# Side-chain changes in a minibinder against endoribonuclease YbeY

Target, YbeY from Planctomycetales: MTNRAVLDIEWYIDGPKIDAKIVEAANWILHRFSLDSLRVSVSLVDDATIRQQNCEQLGHDWATDVISFVIQRSGDSVDGEVIASVDTARRLAEQAGWNLEHELMLYVVHGMLHVVGLDDIEENDRIEMRQLERECLTAIGIAQADSLHERWDDVTY

Starting binder, 92 residues: MGYFEELMARLRRKVRGESGDDREYLESAKEVVREFVKNSDNPLENIIAEQLLKRVARQAVEEGMSKDEFLERLNKIFDKREGKGDFYISNR

Modelled complex:
């Protein structure tokens, strides 16, 4: 298979060395969805950057793990962006007692799955998202992908 | 007025004000975003605005977009709709 995803990865904060795994995940997704072209920019940021603020009269912040948006979906060609918080991943991985790299990879995979068209608002869509996250993480060598979801879903924020 | 509503308003005014149909509108759009993020204390939105402009401007060159097509493409990304859309925010 010679078709490869095109990644632009930019770190705005120090973090684990996962660039190669991000590329592996994107290539898995490209082949799993039979895409002709997948271009993804991934930005790794701190909590202060990713924290979304509501309008001035509400004045509320709310925590966000990952943001993604589609630049273009046209046939089997997809172009999009993923912005993921390293600080959130570090905090939640510590609380759950598991690997920071794996937690952050889950955010990035989650964002890329949204870019290619998956959703997780409705329960059936969420089940499919979780299954594909497990498949992707397993394929790139994260052996405890099932355990990550199970423990993560049980943790209250 | 939200960040992206204000940014889009500035982009529409500047880009539609360009004479001709050449790609000079892309340079005007770059200037608008640059000035907007420079005067903004919104780090997340600033990253999004710059990344969005970079990627849509590249598409505009590759596809030969008119200025109206360019503005519509940008606006569509920020037009949130219920169900499946082009902009996702996740909390875990």

The starting binder laid its third helix across the target's sheet, near Asp8, Arg39, Ser41, Phe69 and Ile71, and reached target Tyr12 and Thr49. Its fourth helix met target Ile71 and Gln72, and its C-terminal segment paired with the target strand running from Asp65 to Val70.

Every structure and outcome here was computed, and nothing was measured. Each mutant was built on the best design so far, the current lead, and compared with it.

## D86V

In the D86V mutant, predicted recognition of the target was poorer than in the starting design. Binder Asp86, in the loop before the strand, had packed against target Val70 and shared a backbone hydrogen bond with it. The mutant could not be placed reliably, perhaps because branched valine suited this loop less well.

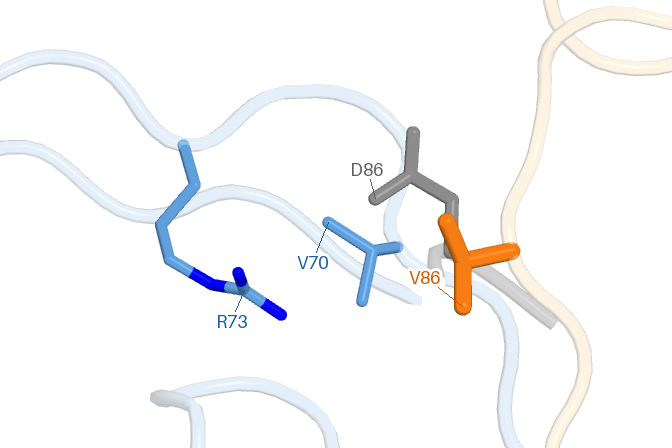
D86V near target Val70 and Arg73, with the old side chain gray, the new one orange and target residues blue. Dashes in these pictures mark polar contacts in a single prediction; the description keeps to bonds found in a majority of the models.

## R55Q/S90T/R92V

With R55Q/S90T/R92V, the modelled interaction was undermined. Binder Arg55 had formed salt bridges to target Asp79 and Glu81, Ser90 had hydrogen-bonded to target His110, and Arg92 had bridged to target Glu133. No dependable binding position emerged. Losing the arginines' charges was a plausible cause, but no change was isolated.

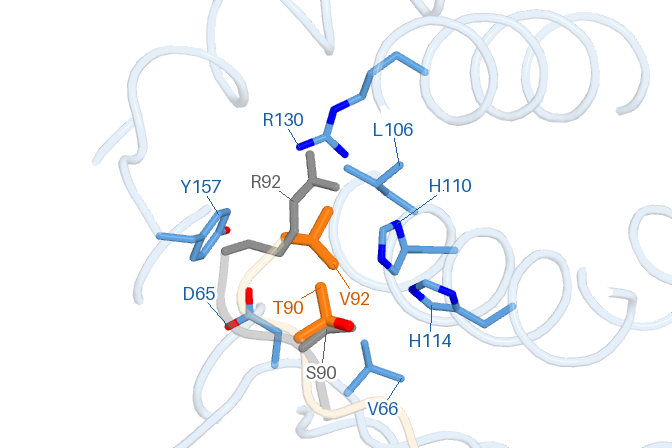
R92V and S90T near target Asp65, Val66, Leu106 and His110.

## K54Y

The K54Y mutant was predicted to bind the target worse. Binder Lys54, on helix 3, had made a salt bridge with target Asp8. Neutral tyrosine could not replace that pairing, which may explain why the mutant's placement was uncertain.

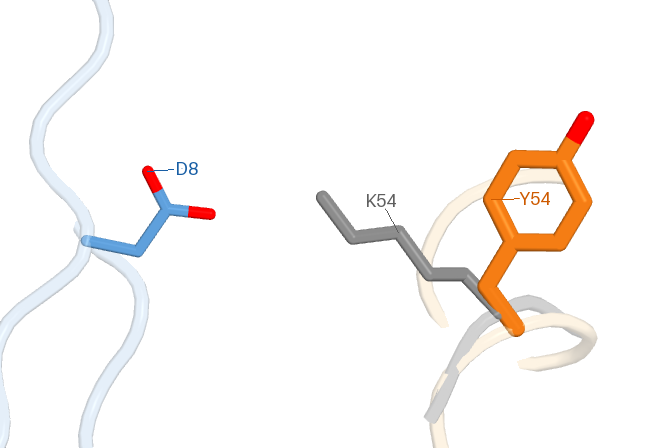
K54Y beside target Asp8, overlaid on the earlier design's pose.

## V15L/F87L/N91P

In the V15L/F87L/N91P mutant, computed recognition was about equal to that of the current lead. Binder position 15 stayed off the interface. On the binder's strand, Leu87 kept phenylalanine's contact with target Phe69 but lost target Ile67. Binder Pro91 packed on target Trp62, as asparagine had, and added Tyr157.

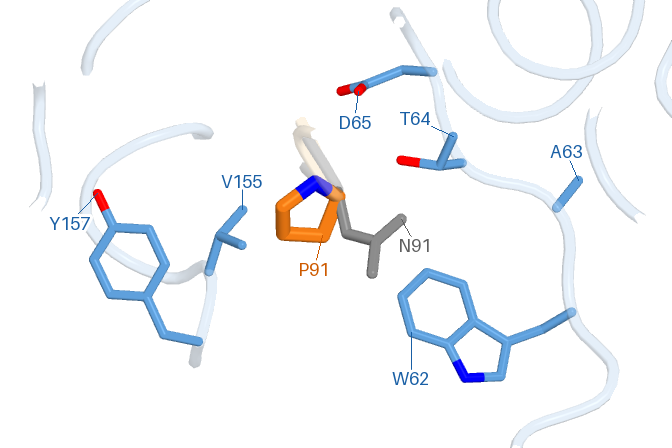
N91P among target Trp62, Ala63, Thr64 and Tyr157.

## I48L/L52M/F87D

I48L/L52M/F87D left the predicted interaction essentially undisturbed. The binder shifted: Leu48 still met target Phe69, position 52 moved from target Ile71 to Glu81, and Asp87 only grazed Phe69 and Val70. Binder Asp86 also lost its bond to target Val70. The contacts did not explain why these losses were tolerated.

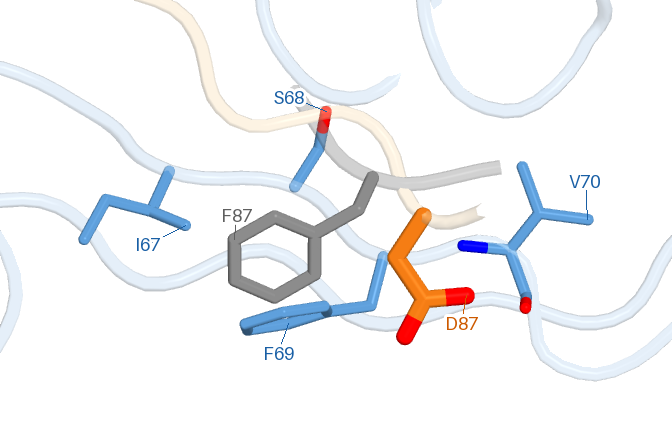
F87D beside target Ile67, Ser68, Phe69 and Val70.

## F87Y

The F87Y mutant was expected to bind about as well as the current lead. Tyrosine retained the contact with target Phe69 and gave up Ile67, while binder Ile48 left Phe69. Position 87 thus appeared to accept quite different side chains.

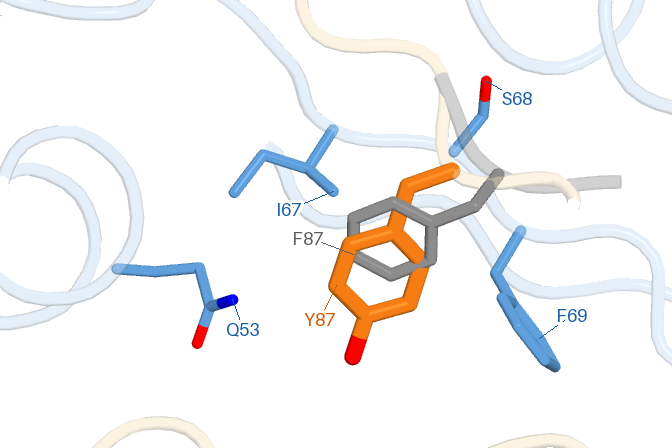
F87Y near target Gln53, Ile67 and Phe69.

## Q51N/Q59R/F87L

In the Q51N/Q59R/F87L mutant, predicted recognition was greatly improved, and it became the current lead. On binder helix 3, both glutamines had only brushed the target. The shorter Asn51 hydrogen-bonded to target Ser43, and Arg59 packed against target Arg39 despite their like charges. Binder Leu87 traded target Ile67 and Phe69 for packing and a backbone hydrogen bond with Tyr157. Binder Lys84 also reached target Gln57 and Leu58.

Because F87L had appeared earlier without benefit, the helix changes were the likelier contributors, although neither was tested alone.

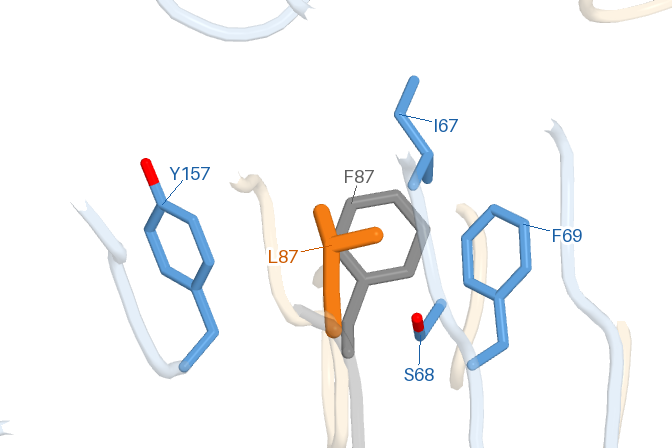
F87L with target Ile67, Phe69 and Tyr157.

## L44M/I47L/R55H

L44M/I47L/R55H severely undermined the modelled interaction. In the current lead, binder Leu44 packed on target Gln53, Ile67 and Ile83, and Ile47 on target Tyr12. Binder Arg55 bonded to target Ser41 and Asp79. The mutant had no trustworthy pose. Histidine, shorter and mostly neutral, probably could not stand in for arginine, though the reshaped nonpolar side chains may also have mattered.

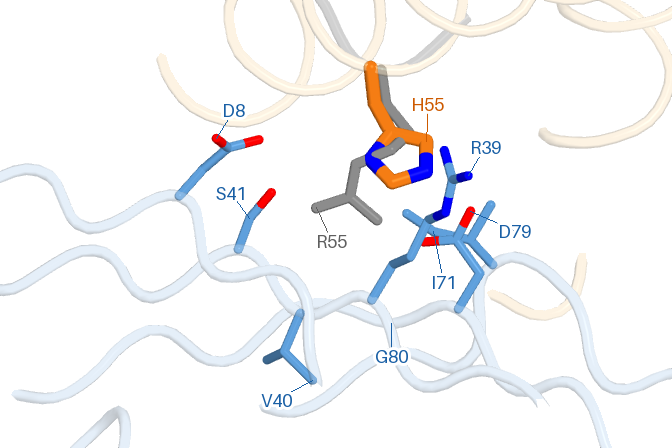
R55H near target Arg39, Ser41 and Asp79, overlaid on the earlier design's pose.

## E45Y

The E45Y mutant was predicted to bind far worse. Binder Glu45, on helix 3, had hydrogen-bonded to target Gln53, whereas tyrosine lay against target Gln57. Further away, binder Arg55 lost its bond to target Ser41, and Lys80 its bond to the backbone of target Ile71. The bulky ring may have disturbed the seating of the whole helix.

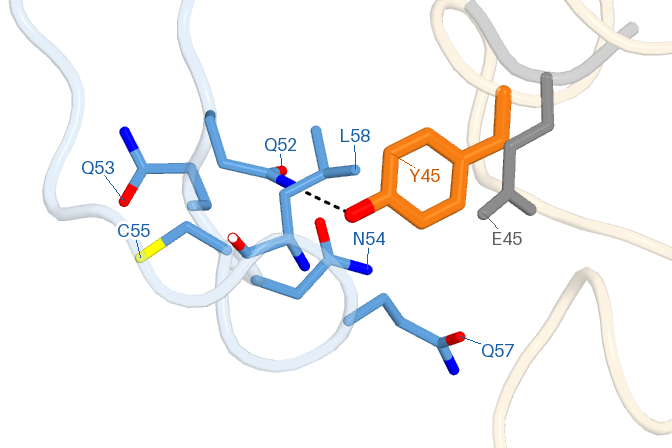
E45Y near target Gln52, Gln53 and Gln57.

## R16E/I48S/D86G

In the R16E/I48S/D86G mutant, computed recognition was much poorer than in the current lead. Binder position 16 lay off the interface. Binder Ser48 exchanged isoleucine's packing on target Ile83 for a hydrogen bond to Glu81. Binder Gly86 kept the backbone bond to target Val70 but no longer packed on it, and Arg92 lost a salt bridge to target Glu103. Reduced packing may have outweighed the new polar contact.

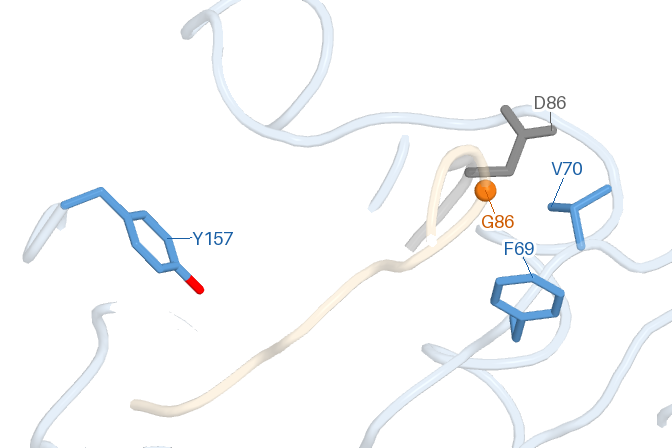
D86G with target Phe69, Val70 and Tyr157.

## M8A/I77V/D86G

With M8A/I77V/D86G, the predicted interaction was weakened. Binder position 8 had no lasting target contact, and Val77 still packed on target Ile71. Gly86 again kept only its backbone bond to target Val70, while nearby binder Lys84 lost target Gln57 and Leu58. Glycine may have loosened the loop, but it was never tested alone.

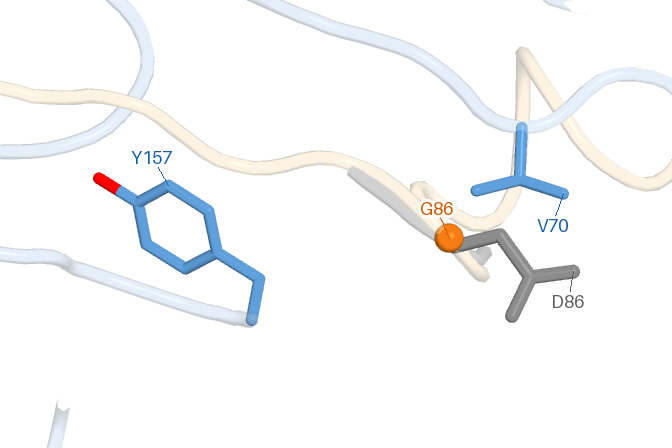
D86G beside target Val70 and Tyr157.

## E45A/I47V/R81H

The E45A/I47V/R81H mutant was expected to bind far worse. Binder Glu45 had bonded to target Gln53, Ile47 had covered target Tyr12, and Arg81, on helix 4, had rested on target Phe69. All the replacements were shorter and may have fallen short of these partners. The resulting arrangement was too uncertain to show which mattered.

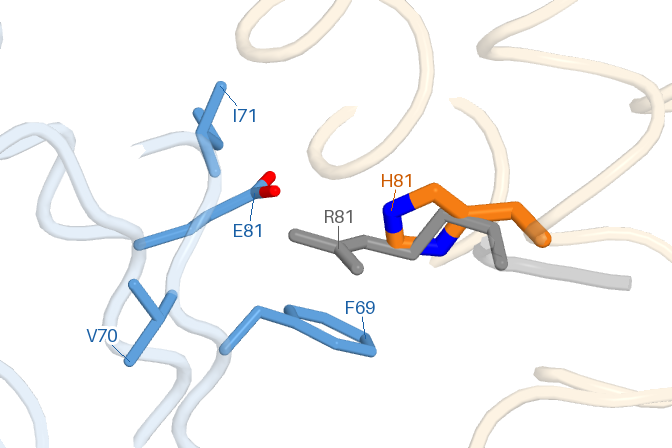
R81H near target Phe69, Ile71 and Glu81, overlaid on the earlier design's pose.

## L53V

In the L53V mutant, predicted recognition was poorer than in the current lead. Neither side chain at binder position 53 touched the target consistently, and a new hydrogen bond from binder Asn91 to target Thr64 did not explain the decline. Valine favors helices less than leucine does, so helix 3 may have been destabilized.

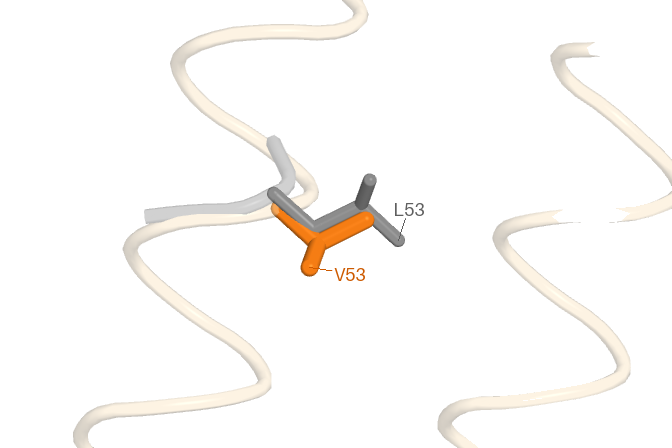
L53V, with no target residue close enough to be drawn.

## P43I/K80R/G85E

P43I/K80R/G85E reinforced the modelled interaction, and this mutant became the current lead. Binder Ile43 packed on target Thr49, as proline had. Binder Lys80 had bonded to the backbone of target Ile71; arginine, with its broader guanidinium group, reached the backbones of both Val70 and Ile71 and packed on Phe69. Binder Glu85 made only a glancing contact, and Arg55 lost its salt bridge to target Asp79. Arg80 offered the clearest explanation, but its share was not isolated.

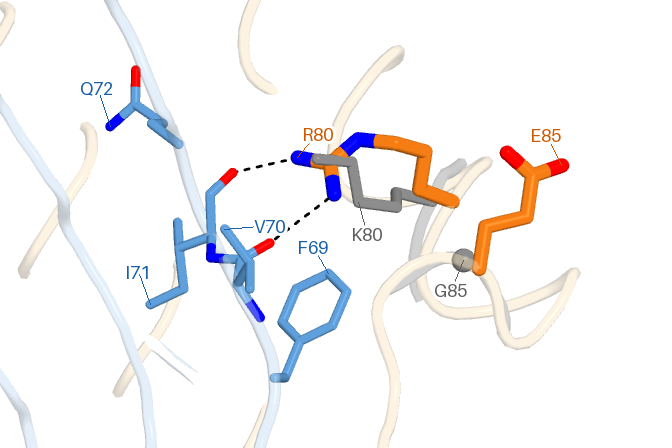
K80R and G85E near target Phe69, Val70, Ile71 and Gln72.

## N91Q

The N91Q mutant was predicted to bind about as well. Binder Asn91 had touched target Ala63, and the longer glutamine added Trp62 and Asp153, including a backbone bond to the latter. Neighboring binder Arg92 lost target Leu106, so the gains and losses may have cancelled.

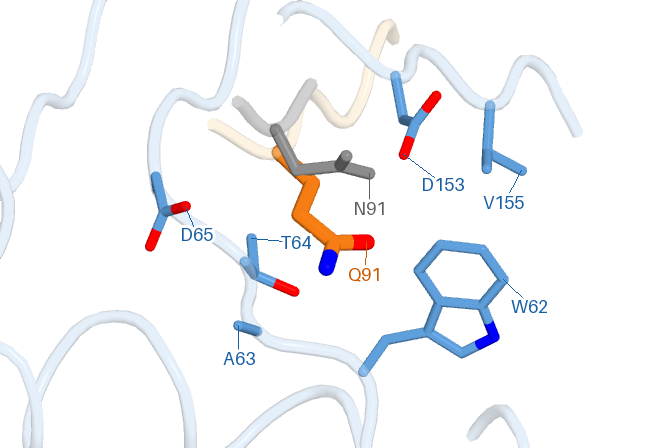
N91Q among target Trp62, Ala63 and Asp153.

## L52I

In the L52I mutant, computed recognition was improved, making it the current lead. Both isomers at binder position 52 packed on target Phe69 and Ile71. With isoleucine, binder Leu44 gained a hydrogen bond from its backbone to target Gln52, Arg81 bonded to target Gln53, and Lys84 packed on target Gln57. The altered branching may have seated the binder better on this nonpolar patch.

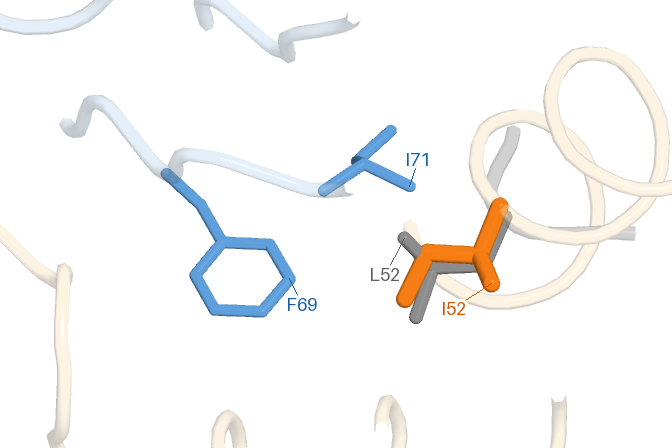
L52I against target Phe69 and Ile71.

## R12Q/R58V/N91D

R12Q/R58V/N91D left the predicted interaction about the same. Binder position 12 stayed clear of the target. Binder Val58 removed a like-charge encounter with target Arg39 but also most of the packing there. Binder Asp91, where asparagine had made little contact, hydrogen-bonded to target Trp62, while Arg92 lost its salt bridge to target Glu103. These effects may have offset one another.

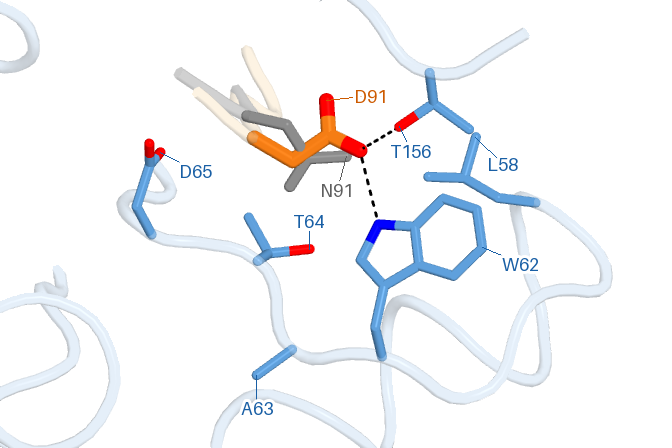
N91D near target Trp62, Ala63 and Thr64.

## I47M/E50P/K84F

The I47M/E50P/K84F mutant was expected to bind far worse. Binder Ile47 had packed on target Tyr12, Glu50 had only skimmed that ring, and Lys84 had hydrogen-bonded to target Gln57. No credible docking was obtained. Proline probably disrupted helix 3, and phenylalanine could not make lysine's bond, but the causes could not be separated.

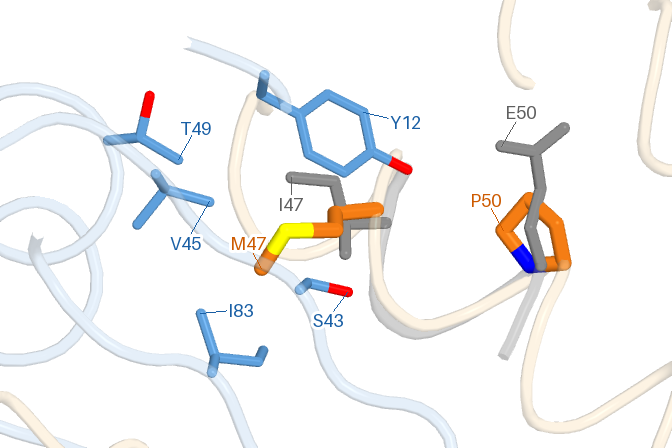
I47M and E50P near target Tyr12, Ser43 and Thr49, overlaid on the earlier design's pose.

## The final design and what YbeY wants

The best design carried Q51N/Q59R/F87L, P43I/K80R/G85E and L52I. Its modelled interface was well defined, and it was predicted to bind far better than the starting design.

Final binder: MGYFEELMARLRRKVRGESGDDREYLESAKEVVREFVKNSDNILENIIAENILKRVARRAVEEGMSKDEFLERLNKIFDRREGKEDLYISNR

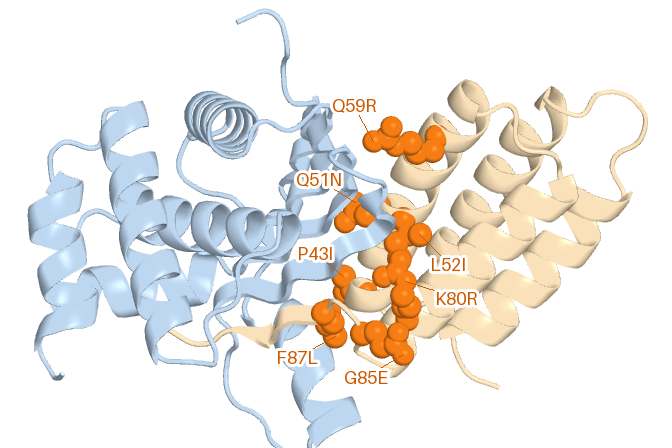
The final complex, with the target pale blue, the binder pale orange and side chains that differ from the start as orange spheres.

The predictions favored a nonpolar center, with binder Ile52 and Ile77 on target Phe69 and Ile71, flanked by binder Leu44 on target Ile83 and Ile47 on target Tyr12. Around it they favored polar side chains of suitable reach: binder Asn51 to target Ser43, Arg80 to the target backbone at Val70 and Ile71, and Lys84 to target Gln57. Positive side chains at binder positions 54, 55 and 59 suited target Asp8 and Asp79. Binder Asp86, Tyr88 and Ser90 held the strand pairing, and Arg92 met target Glu103. Many of these preferences rested on combined changes.

Binder positions 87 and 91 tolerated varied chemistry. The predictions disfavored tyrosine at 45 or 54 and valine at 53 or 86, each tested alone. Less directly, they argued against glycine at 86, proline in the middle of helix 3, and replacing Ile47 or Arg55.